Student: The target is a putative pre-16S rRNA nuclease from Burkholderiales: MPEETLLAFDFGEKKIGIAIGNTLTRQARPLEIIFSETRAARFGRIGQLLQEWQPQRAVVGLPLTLDGQEQPASARARRFANQLHGHFGLAVELVDERSSSMEAQQLLGTHADDDAVAAAVILQRYLDTLSQP

The starting nanobody, numbered sequentially, is: QVQLVESGGGVVQPGRSLRLSCAASGFTGEVPSEGWYRQAPGKQRELVASIFTESGSTNYADSVKGRFTISRDNSKNTMYLQMNSLKPEDTAVYYCAKVERLSPYDFKYYWGQGTQVTVSS

Predicted starting complex, target first:
Amino acid sequence: MPEETLLAFDFGEKKIGIAIGNTLTRQARPLEIIFSETRAARFGRIGQLLQEWQPQRAVVGLPLTLDGQEQPASARARRFANQLHGHFGLAVELVDERSSSMEAQQLLGTHADDDAVAAAVILQRYLDTLSQP
Amino acid sequence: QVQLVESGGGVVQPGRSLRLSCAASGFTGEVPSEGWYRQAPGKQRELVASIFTESGSTNYADSVKGRFTISRDNSKNTMYLQMNSLKPEDTAVYYCAKVERLSPYDFKYYWGQGTQVTVSS
């Protein structure tokens, strides 16, 4: 199987947490937090990261309700994923972040503000699903 | 044992500068993320600036861009926050924080005790 580099995004309207991982090493790491109120500035920075790291595809967390229903944050995450694809041609997979978000909060020991660590947990779970038979 | 010790806080007039330092010791694992947070009375703690080991990227809240600079000196295991053109709204307790990776899923935040920065005329 070819080696793939992946980015993961924990999308928020004020902050975007970003993590990076690789299917060969199967380890996700926090990469960056983007602070920006404008779409142009946030997508400009994402473009720079794509040029620097050359990921084959991306993962975006999908924040569903506890019973698996869509909510306004879900629609915003889906729109963000569509924008990544439309702007950059990036293949994007949406993943259910319910247990990953809860796990990130437990690992941080408080209601932490580090969206990049949250993105790393999301990506780590995704990478682990790929390596199981 | 992990220790983070902040210094450099104080009372200054608007327009002045301060430099905060965060001396670290006791980390044995990977530290992928570190940064400065602040908390004003009655408000939630907010991220001010961060630096990530993998990318080397520095990131700033919009309210401090162009005025504050995060940096580190690896030889001294010390992180800094240079705060220029200080404003009354920068008044807060400033905390340094570092994230240690304990395992693939296990990240732990360590916090300093905080240093007070007061900007008033």

All structures and binding effects here are computed, not measured.

In the first trial, binder Asn59 in CDR2 touches target Glu32, Ile33 and Phe35, hydrogen-bonding to Ile33's backbone. Give me a call on Asn59His: keep, cut, or indifferent?

Tutor: Cut; predicted binding worsens. No reliable pose emerges, perhaps because the bulkier ring cannot preserve that backbone bond.

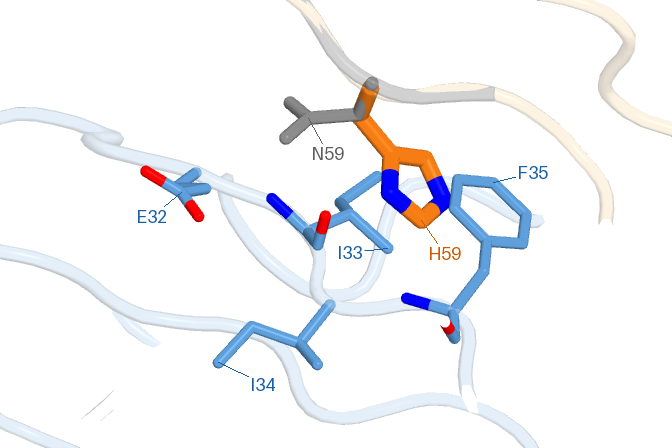
Asn59His overlaid on the earlier pose, with the old side chain gray, the new orange, and target Glu32, Ile33 and Phe35 blue. In every panel, a dashed line is a polar contact in that particular model; a bond that most other predictions lack is treated as absent in the text.

Student: Binder Tyr105 in CDR3 lies against target helix residues Gln124, Arg125 and Asp128, hydrogen-bonding to the last. Describe Tyr105Asn's predicted consequence.

Tutor: Decline. The pose is uncertain; asparagine probably covers too little of the helix.

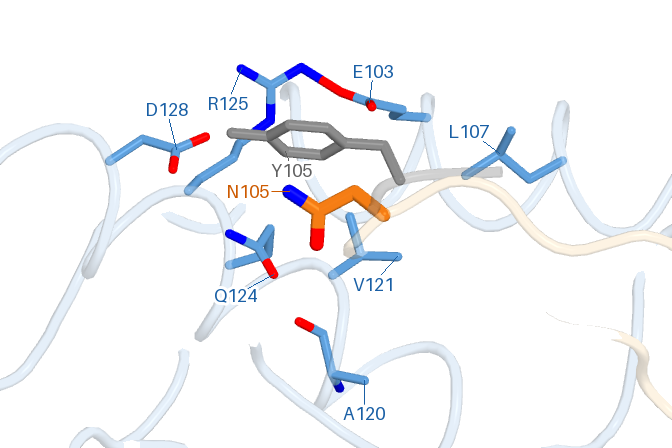
Tyr105Asn overlaid near target Gln124, Arg125 and Asp128.

Student: Characterise the effect of Tyr105Pro, at that same helix contact.

Tutor: Strongly unfavourable: predicted binding suffers greatly, with no dependable pose. Proline lacks the aromatic ring and hydroxyl, and may distort the loop.

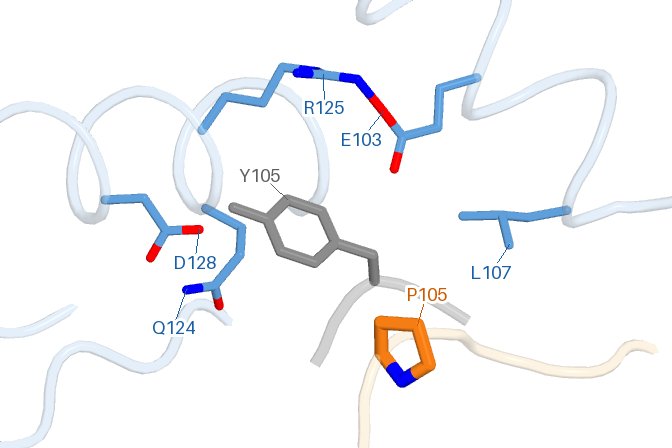
Tyr105Pro overlaid near target Gln124, Arg125 and Asp128.

Student: Binder Phe52 covers target Pro30 through Ile33 and Ala116, while binder Val99 grazes target Asp114 and Val117. Is binding lower or higher after Phe52Glu, Val99Tyr and Tyr105His together?

Tutor: Lower, as predicted, and the pose is unresolved. Burying glutamate's charge could be costly, but no single replacement can be blamed.

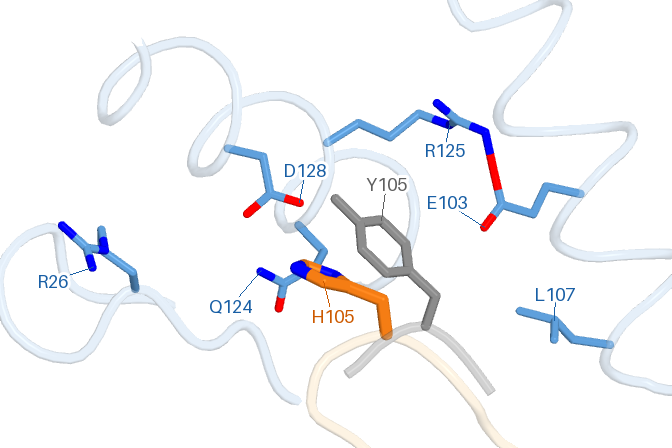
Tyr105His overlaid near target Gln124, Arg125 and Asp128.

Student: Is Tyr105Trp, again facing that helix, an upgrade?

Tutor: No, a large predicted downgrade, without a trustworthy pose. Since smaller and larger residues both lose, the site seems to suit tyrosine's particular shape and hydroxyl.

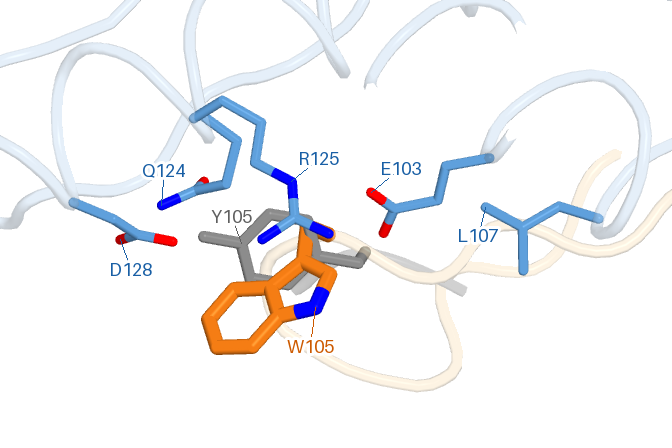
Tyr105Trp beside target Gln124, Arg125 and Asp128.

Student: Binder Lys108 in CDR3 only brushes target Leu107. Your call on Lys108Phe: keep, cut, or indifferent?

Tutor: Cut; modelled binding worsens. The pose is uncertain, and that faint contact doesn't explain the loss.

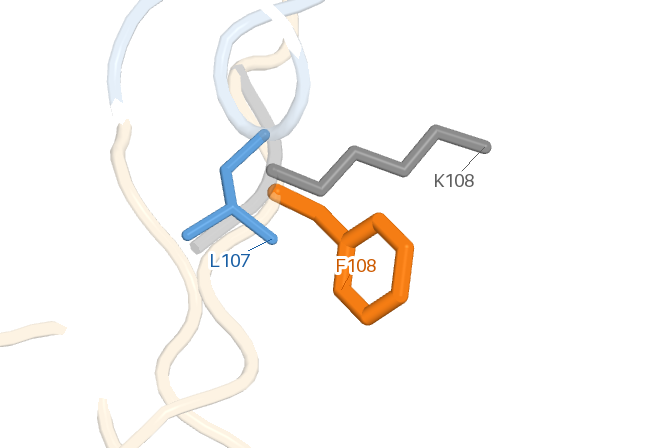
Lys108Phe overlaid near target Leu107.

Student: Back to binder Val99 in CDR3, skimming target Asp114 and Val117. A verdict on Val99Leu's predicted consequence?

Tutor: Improvement. It carries forward. Leucine lightly touches target Leu108, Asp113 and Val117. Binder Ser33 and Phe52 gain contacts with target Asp113, binder Leu47 shifts from target Phe35 to Ala112, and binder Ser57 loses its hydrogen bond to target Glu32. The longer side chain may subtly reseat the interface.

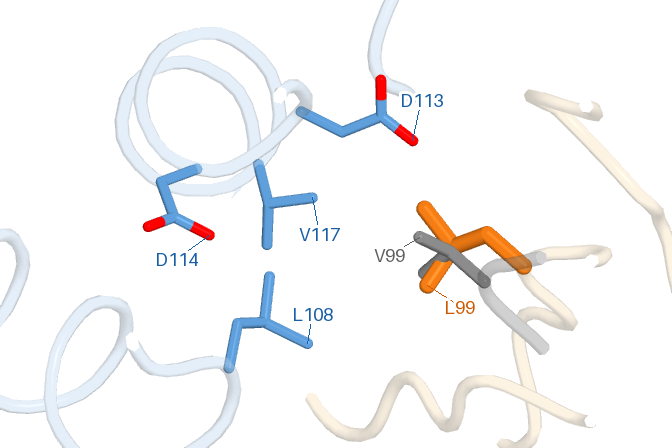
Val99Leu beside target Leu108, Asp113, Asp114 and Val117.

Student: Binder Ser57 touches target Glu32, and binder Pro104 target Gln124. Binder Arg101 hydrogen-bonds to target Gln27, Gln124 and Ala28's backbone. Characterise Ser57Tyr, Arg101Tyr and Pro104Ser together.

Tutor: Very unfavourable: predicted binding falls far below the best design so far, with no reliable pose. Two added rings might crowd the interface, or losing proline might loosen CDR3.

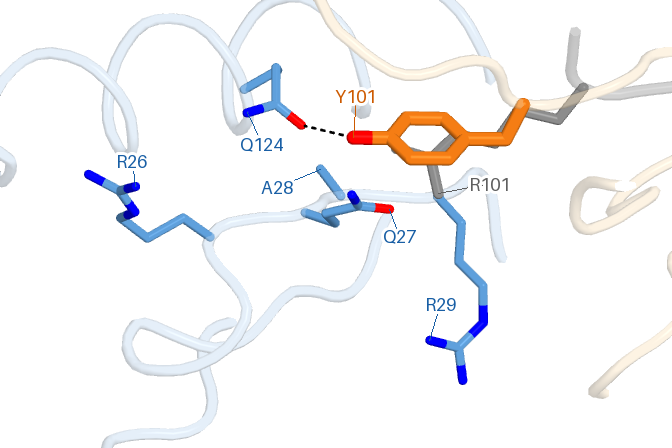
Arg101Tyr beside target Gln27, Ala28 and Gln124.

Student: Binder Glu54 in CDR2 salt-bridges target Arg29 and touches its Leu31. Is binding lower or higher after Glu54Leu?

Tutor: Higher in the prediction, so it stays. Leucine gives up the salt bridge but touches both residues and adds target Trp53. Nonpolar packing here seems worth more than the charge pair.

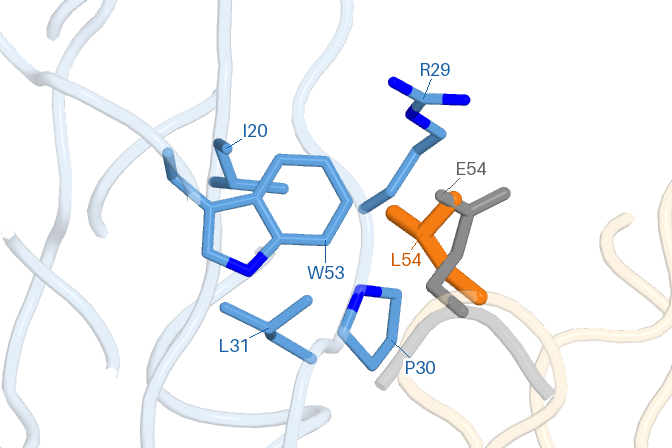
Glu54Leu beside target Arg29, Leu31 and Trp53.

Student: Binder Ser57 still meets target Glu32, and binder Arg101 target Gln27, Ala28 and Gln124. Binder Phe107 rests on target Pro30 and Val117. Is combining Ser57Ala, Arg101Met and Phe107Tyr an upgrade?

Tutor: Yes, a predicted upgrade, and all three carry forward. Alanine retains target Glu32, methionine trades arginine's hydrogen bonds for light contact with target Ala28 through Pro30, and tyrosine adds target Leu107. Binder Ser55 gains a hydrogen bond to target Glu32, while binder Phe52 leaves target Pro30. The added contacts may help, but the credit cannot be divided.

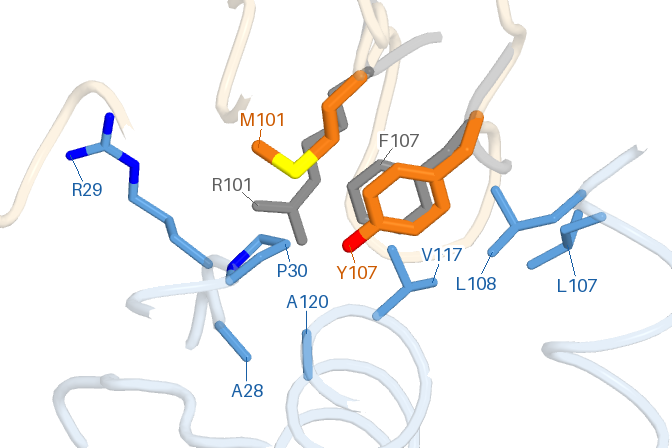
Phe107Tyr and Arg101Met beside target Ala28, Pro30, Leu107 and Val117.

Student: Binder Glu30 in CDR1 salt-bridges target Arg29. Keep, cut, or indifferent on Glu30Asp?

Tutor: Indifferent; predicted binding is about flat, so glutamate stays. Some contacts shift elsewhere, but the shorter acid preserves the bridge, which probably explains the tie.

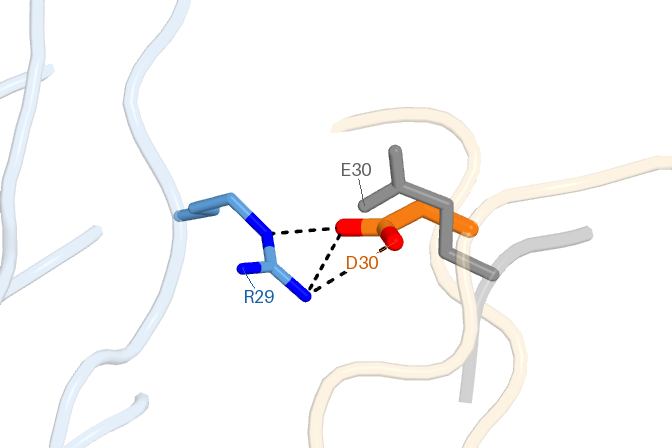
Glu30Asp beside target Arg29.

Student: Binder Ser55 in CDR2 hydrogen-bonds to target Glu32 and Leu31's backbone. Describe Ser55Tyr's predicted consequence briefly.

Tutor: Steep decline. Tyrosine reaches target Glu52 and Trp53, hydrogen-bonding to the former, but both original bonds vanish and binder Leu54 loses target Leu31. A small polar residue apparently fits this strand better.

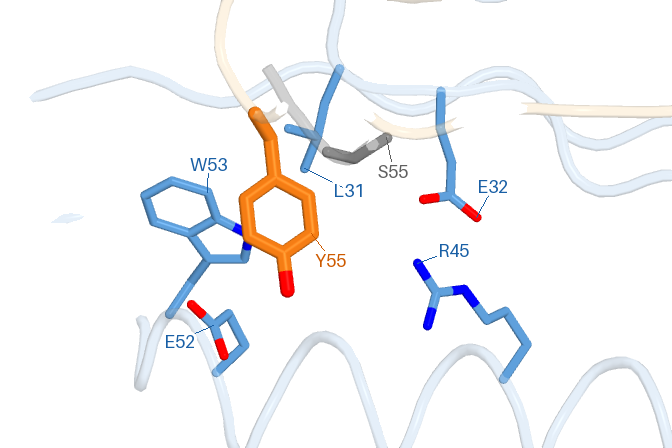
Ser55Tyr beside target Leu31, Glu32, Glu52 and Trp53.

Student: Besides Ser55's strand bonds, binder Tyr105 now contacts target Glu103, Val121, Gln124, Arg125 and Asp128, and binder Tyr109 hydrogen-bonds to target Asp113. Characterise Ser55Asn, Tyr105Ile and Tyr109His together.

Tutor: Unfavourable: computed binding suffers badly. Asparagine loses the backbone bond to target Leu31, and isoleucine retains only target Gln124. Histidine keeps the bond to target Asp113 and adds its Leu108 and His111. The lost helix contacts plausibly matter, though this trial doesn't isolate them.

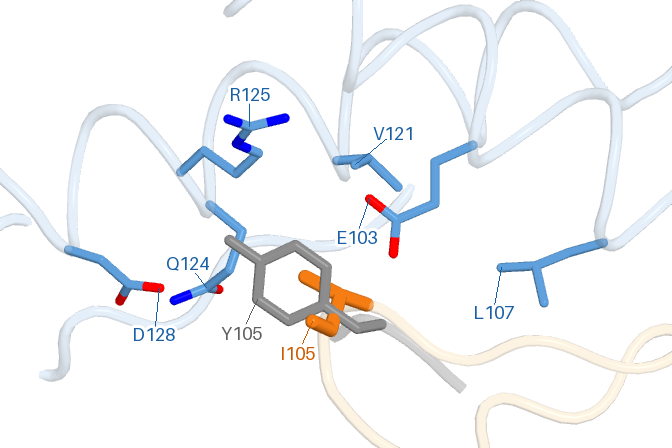
Tyr105Ile beside target Val121, Gln124, Arg125 and Asp128.

Student: Binder Ser33 in CDR1 hydrogen-bonds to target Asp113. Is binding lower or higher after Ser33His?

Tutor: Neither; predicted binding is essentially the same, and serine stays. Histidine makes no lasting target contact, suggesting that bond is dispensable.

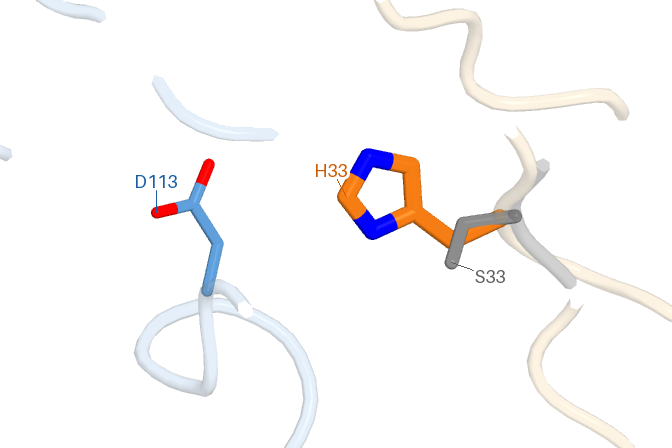
Ser33His beside target Asp113.

Student: Binder Phe52 in CDR2 now spans target Leu31 through Ile33, Asp113 and Ala116. Is Phe52Val an upgrade?

Tutor: No, a large predicted downgrade, with no dependable pose. Valine is probably too short to fill the space between strand and helix.

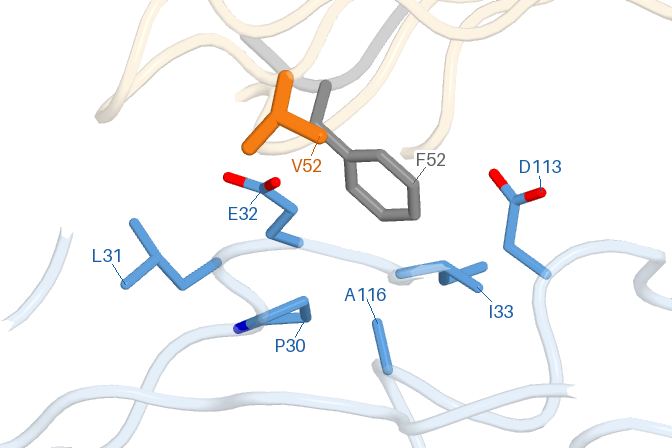
Phe52Val beside target Leu31, Glu32, Ile33, Asp113 and Ala116.

Student: Which design is best overall?

Tutor: The one carrying Glu54Leu, Ser57Ala, Val99Leu, Arg101Met and Phe107Tyr has a confidently modelled interface and is predicted to bind far better than the start: QVQLVESGGGVVQPGRSLRLSCAASGFTGEVPSEGWYRQAPGKQRELVASIFTLSGATNYADSVKGRFTISRDNSKNTMYLQMNSLKPEDTAVYYCAKLEMLSPYDYKYYWGQGTQVTVSS

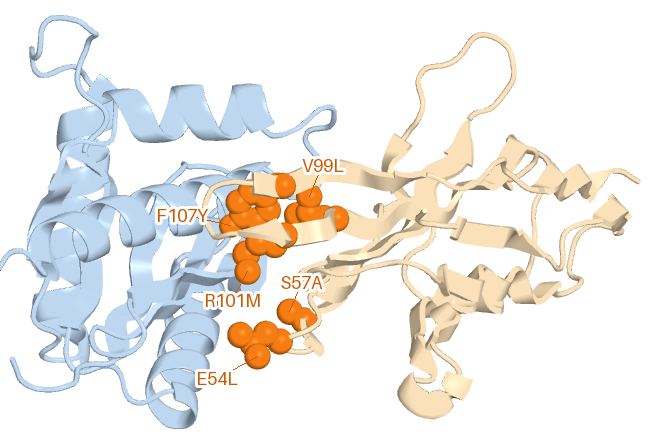
The final complex, with the target pale blue, the binder pale orange and changed side chains as orange spheres.

Student: What does this target want from a binder?

Tutor: The predictions favour two aromatic anchors on the binder: Phe52 against the target strand around Leu31 to Ile33, and Tyr105 against the helix bearing Gln124 and Asp128. Along that strand, they favour small polar residues at binder positions 55 and 59 and nonpolar leucine at 54. Leucine also beats valine at 99. Binder Tyr107 and Tyr109 extend the interface, though neither is tested alone, while positions 30 and 33 tolerate the replacements tried.

They argue against shrinking Phe52, replacing Tyr105, or putting rings at binder positions 55, 59 and 108. Close fit appears to matter more than keeping every salt bridge or hydrogen bond.